Target, Activator of middle period transcription: MSKITYIIKASEDALNEKTASILVHIIKHNFITSGEVREALSEQFSAAVVNSNIGVLIKKGFIENLVTD

Starting nanobody, numbered sequentially along the chain: QVQLQESGGGLVQPGGSLRLSCAASGRISSNGVLSWFRQAPGKEREFVAVAYWGSGSTFYADSVQGRFTVSRDDAKNTVYLQMNSLKPEDTAVYYCAILNSIGGGLFALYWGQGTQVTVSS

Folding the sequences together gives this model.
Amino acid sequence: MSKITYIIKASEDALNEKTASILVHIIKHNFITSGEVREALSEQFSAAVVNSNIGVLIKKGFIENLVTD
Amino acid sequence: QVQLQESGGGLVQPGGSLRLSCAASGRISSNGVLSWFRQAPGKEREFVAVAYWGSGSTFYADSVQGRFTVSRDDAKNTVYLQMNSLKPEDTAVYYCAILNSIGGGLFALYWGQGTQVTVSS
């Protein structure tokens, strides 16, 4: 079963406060999965908000998927 | 915009200590977040430590907890990483990065160039 985690990449794009806070959580937790991010932030953000902001972070080049077996 | 310059890297024996500096040129916002990362040859960049500029709160990767300490000198606009009880596994290029407010409710992430730390007998 493939496992998808995130690695931090350099980007010069800009982020709003919500997206920036989600990035900080990913920064602090080496190789965290999307499920772990949703669970950890469930009191602050809905799963849909977390998923959408992870998508923004990928699109803007701040994180990339790392697929491991 | 913020420019970051790391310094203080070098060669040190296992069990030794080293202090890294991250000097910022530009404003660090009160809600800014400064992080230390490291990257060993052939590996992905990994988190080491974070310091929240406003509150002064810190958080460390498990692999360095109890051995590394972040501090800062506000007058010099500089953050330090004190590294004690160094191990060969700590060998890497160390980077500082800051997630800083740029106005309009927006944030940007700035990276330093890195400083080499080598722990070897």

All structures and binding outcomes here are computational predictions, and none has been measured.

## Variant 1

Binder leucine 106 to tyrosine changes a CDR3 residue lying against the target's Ala14 and Asn16. The substitution is expected to leave the complex about as strong as before, so it is not kept. Tyrosine still meets Asn16 and trades Ala14 for Leu15, apparently an even exchange.

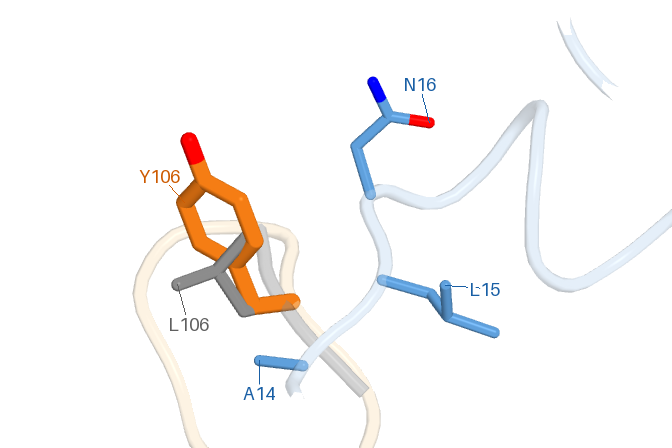
Leucine 106 to tyrosine, with the old side chain gray, the new one orange and target Ala14, Leu15 and Asn16 blue. Dashes in these pictures mark polar contacts in a single prediction; some don't hold up in repeat predictions, and the text doesn't count them.

## Variant 2

Binder leucine 99 to asparagine alters the CDR3 contact with Ala20 on the target's helix. This variant is predicted to bind far more loosely than the running best. No reliable pose emerges, possibly because a polar amide suits this nonpolar spot poorly.

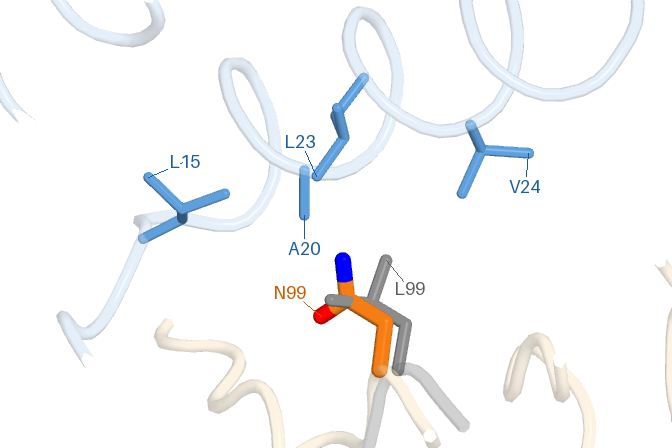
Leucine 99 to asparagine, with target Leu15, Ala20, Leu23 and Val24.

## Variant 3

Binder leucine 99 to threonine revisits the contact with target Ala20. The predicted outcome against the running best is a large loss. The model cannot place the binder with confidence, and threonine may be too short and polar to replace leucine.

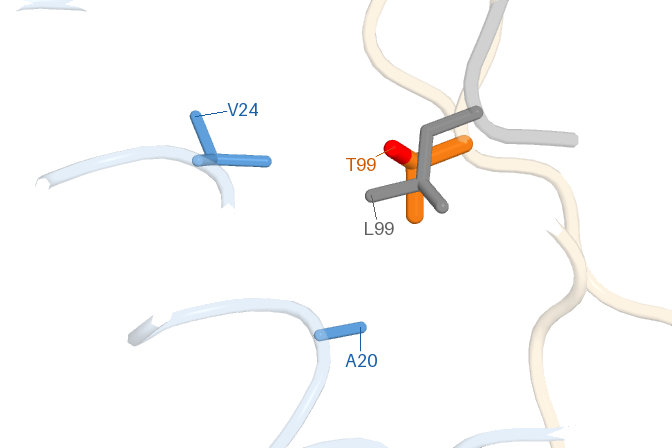
Leucine 99 to threonine, with target Ala20 and Val24.

## Variant 4

Binder leucine 99 to tryptophan puts a large ring where leucine meets target Ala20. Modelling suggests this renders the binder much less potent. Again there is no dependable pose, so the site probably needs leucine's size and shape as well as its hydrophobicity.

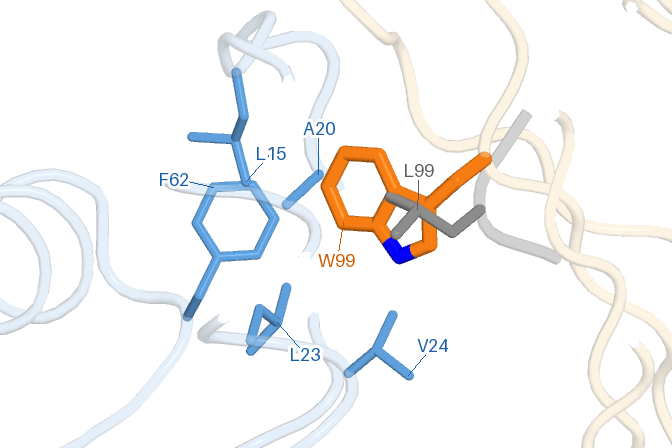
Leucine 99 to tryptophan, with target Leu15, Ala20, Leu23, Val24 and Phe62.

## Variant 5

Binder tyrosine 52 to tryptophan comes with phenylalanine 107 to leucine. In CDR2, Tyr52 touches target Val24 and hydrogen-bonds to Lys28. In CDR3, Phe107 rests on target Glu17 and Ala20 and shares a backbone hydrogen bond with Leu15.

The pair appears highly detrimental to predicted binding. No trustworthy pose results, and the effects of losing the hydroxyl at 52 and the ring at 107 cannot be separated.

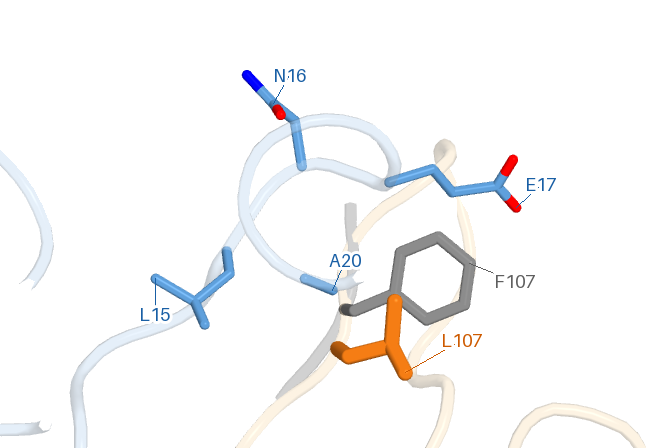
Phenylalanine 107 to leucine, with target Leu15, Asn16, Glu17 and Ala20.

## Variant 6

Binder glycine 105 to methionine adds a side chain where CDR3 grazes target Leu15, Asn16 and Glu17. It is expected to weaken the complex. Met105 makes a backbone hydrogen bond with Glu17, so the contacts do not explain the loss; the loop may need glycine's flexibility.

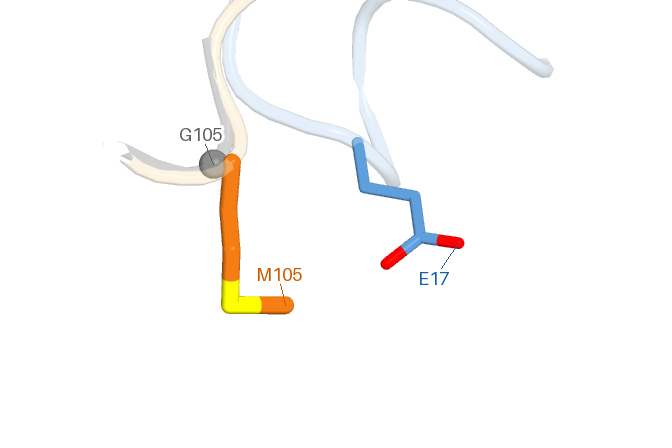
Glycine 105 to methionine, with target Glu17.

## Variant 7

Binder serine 35 to tyrosine enlarges a CDR1 residue that only brushes target Ile27. The variant is computed to bind more loosely than the running best. Tyrosine does settle against Ile27, but its bulk may crowd neighboring side chains.

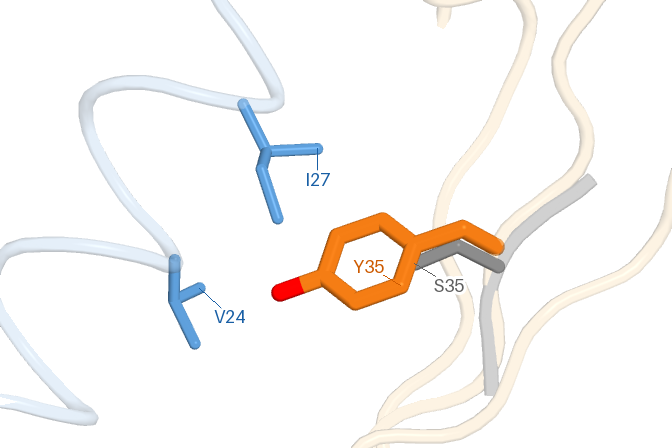
Serine 35 to tyrosine, with target Val24 and Ile27.

## Variant 8

Binder isoleucine 102 to leucine reshapes a CDR3 residue in marginal contact with target Ala14. The predicted outcome is a loss. Leucine is just as marginal, while binder Leu106 loses its contact with Ala14, suggesting that the altered branching shifts the loop.

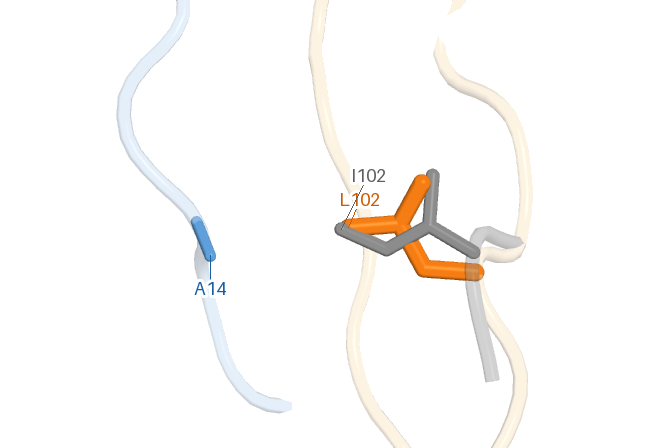
Isoleucine 102 to leucine, with target Ala14.

## Variant 9

Binder tyrosine 52 to aspartate replaces the residue that touches target Val24 and hydrogen-bonds to Lys28. By prediction, this makes the binder less potent. Aspartate forms a salt bridge with Lys28, and binder Phe47 and Val50 gain packing against target Asn30 and Ile27, respectively. These gains probably fail to repay the lost ring against Val24.

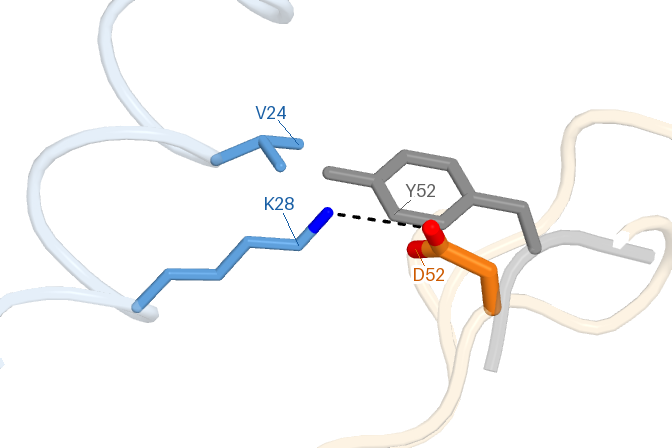
Tyrosine 52 to aspartate, with target Val24 and Lys28.

## Variant 10

Binder alanine 108 to lysine lengthens a CDR3 residue that just reaches target Asp13. It appears beneficial to predicted binding, and the variant becomes the running best. Lysine lies against target Ala14. Its positive charge may also suit nearby Glu12 and Asp13, though no salt bridge is seen.

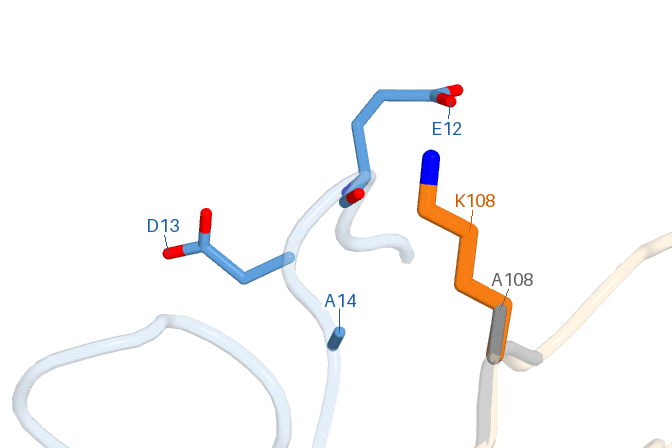
Alanine 108 to lysine, with target Glu12, Asp13 and Ala14.

## Variant 11

Binder glycine 104 to serine changes a CDR3 position with no consistent target contact. It is expected to leave the complex essentially unchanged and is not kept. Serine makes no lasting contact either, which likely explains the tolerance.

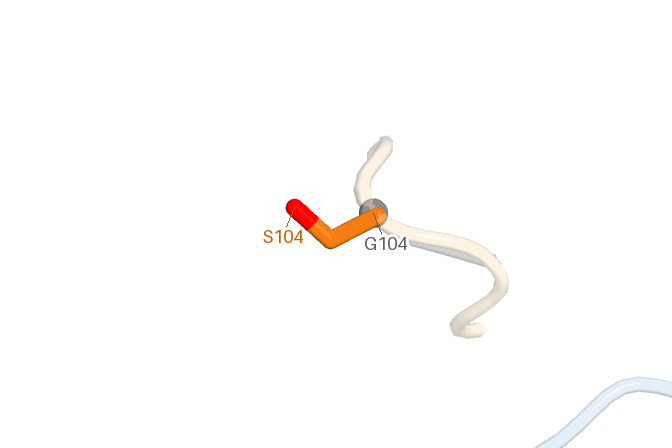
Glycine 104 to serine, with no target residue near enough to draw.

## Variant 12

Binder phenylalanine 59 to asparagine accompanies leucine 109 to arginine. Phe59 in CDR2 rests on target Lys28, and Leu109 in CDR3 on target Phe62. The variant is predicted to bind more loosely than the running best.

Asn59 hardly reaches Lys28, while Arg109 keeps Phe62 and hydrogen-bonds to the backbone of target Lys9. The binder's framework Trp111 gains hydrogen bonds with target Ala10 and Glu12 and packs against the latter, but leaves Ile8. Binder Leu106 leaves target Ala14. Lost nonpolar packing may outweigh the new bonds, though neither substitution can be singled out.

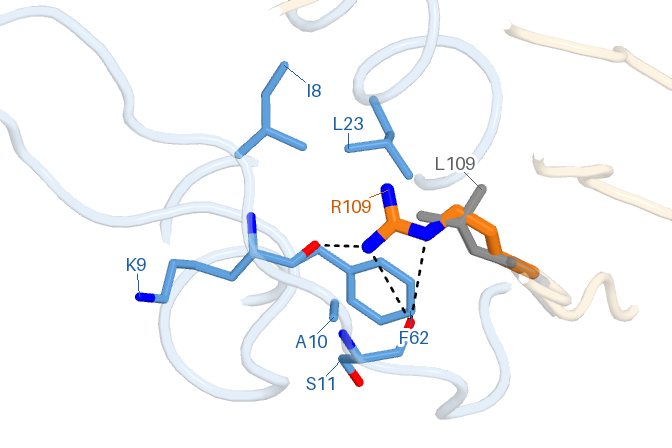
Leucine 109 to arginine, with target Ile8, Lys9, Ala10, Ser11, Leu23 and Phe62.

## Variant 13

Binder leucine 109 to methionine alters the contact with target Phe62. The predicted outcome is a gain, and this becomes the running best, with Lys108 retained. Methionine packs against target Ile27 instead, perhaps because its flexible, unbranched chain fits this hydrophobic patch better.

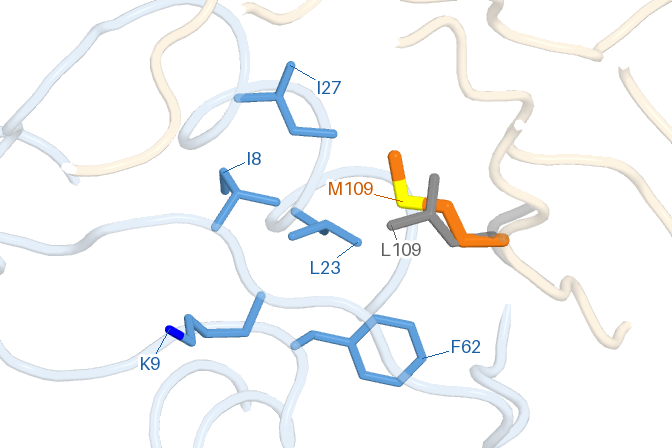
Leucine 109 to methionine, with target Ile8, Lys9, Leu23, Ile27 and Phe62.

## Variant 14

Binder leucine 99 to alanine is paired with glycine 105 to aspartate. Leu99 touches target Ala20, and in the running best Gly105 shares a backbone hydrogen bond with target Glu17.

Modelling suggests the pair renders the binder far less potent. No convincing pose is found. Either substitution could be responsible, since one strips away hydrophobic bulk and the other puts an acid beside Glu17.

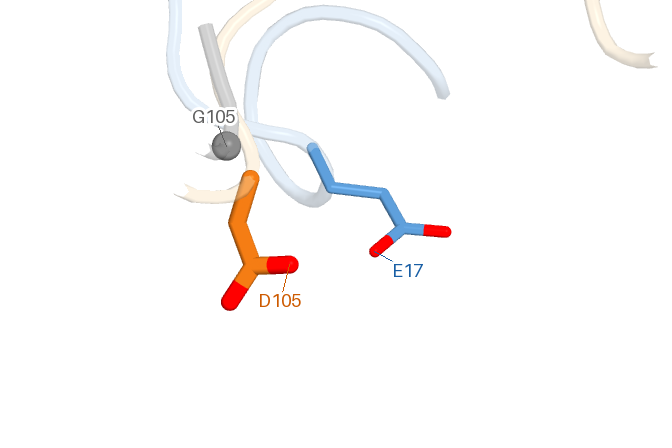
Glycine 105 to aspartate, with target Glu17.

## Variant 15

Binder glycine 105 to glutamate changes the residue whose backbone bonds to target Glu17. It appears detrimental to predicted binding. The bond survives, and charge repulsion may contribute, but the loss with neutral methionine points to a general preference for glycine.

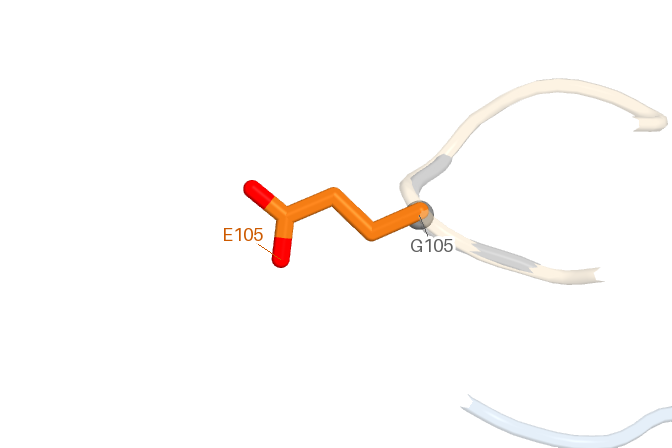
Glycine 105 to glutamate, with no target residue near enough to draw.

## Variant 16

Binder phenylalanine 59 to tryptophan comes with glycine 104 to serine. Phe59 lies against target Lys28, while Gly104 has no regular contact. The pair is expected to strengthen the complex, and both substitutions join the running best.

Trp59 spans target Lys28 and His29, and Ser104 stays out of steady contact. Serine alone made little difference on an earlier running best, so the broader ring is the likelier cause.

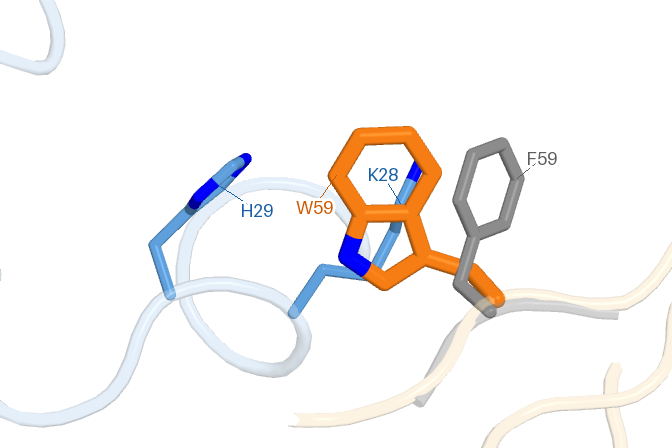
Phenylalanine 59 to tryptophan, with target Lys28 and His29.

## Variant 17

Binder tyrosine 52 to glutamate again replaces the contact with target Val24 and the hydrogen bond to Lys28. The variant is predicted to bind more loosely than the running best. Like aspartate, glutamate forms a salt bridge with Lys28 but gives up Val24, suggesting that charge pairing cannot replace tyrosine's dual role.

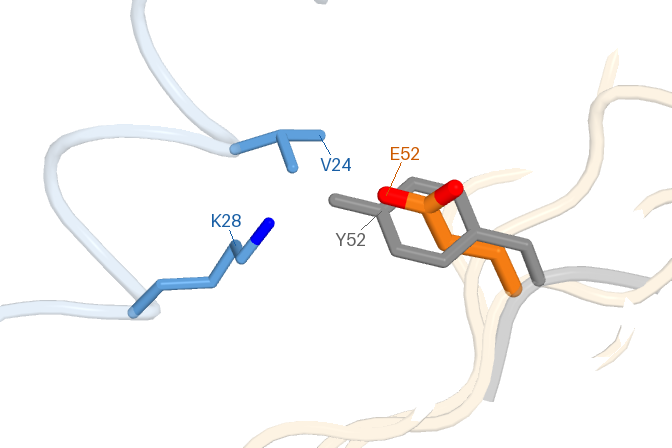
Tyrosine 52 to glutamate, with target Val24 and Lys28.

## What the target favors

The overall best is variant 16, carrying Trp59, Ser104, Lys108 and Met109. It has a confidently modelled interface and is predicted to bind far better than the starting nanobody.

Final sequence: QVQLQESGGGLVQPGGSLRLSCAASGRISSNGVLSWFRQAPGKEREFVAVAYWGSGSTWYADSVQGRFTVSRDDAKNTVYLQMNSLKPEDTAVYYCAILNSIGSGLFKMYWGQGTQVTVSS

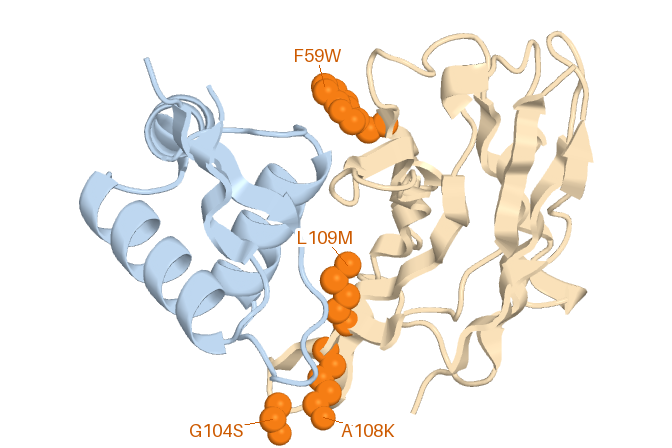
The final complex, with the target pale blue, the binder pale orange and side chains that differ from the start as orange spheres.

The predictions favor well-fitted nonpolar side chains along the target's helix from Ala20 to Lys28. On the binder, that means leucine at 99 against Ala20 and flexible methionine at 109 against Ile27. Position 52 favors tyrosine, which both covers Val24 and bonds to Lys28, and 59 seems to prefer a broad aromatic ring across Lys28 and His29.

Along the target's loop from Asp13 to Glu17, the predictions favor lysine at binder position 108 and glycine at 105, whose backbone bonds to the target alongside that of Phe107. Serine at 104 and tyrosine at 106 are tolerated. The binder's framework residues Phe37, Glu44, Phe47 and Trp111, with Val33 and Val50, complete the interface, reaching target Ile7, Ile8, Ala10, Val24, Ile27, Lys28, Asn30 and Leu66, but were never varied.

The predictions disfavor replacing binder Leu99 or Gly105, putting acids at 52, adding a large ring at 35, or exchanging Ile102 for leucine. A new salt bridge or hydrogen bond is not expected to help when it costs nonpolar packing.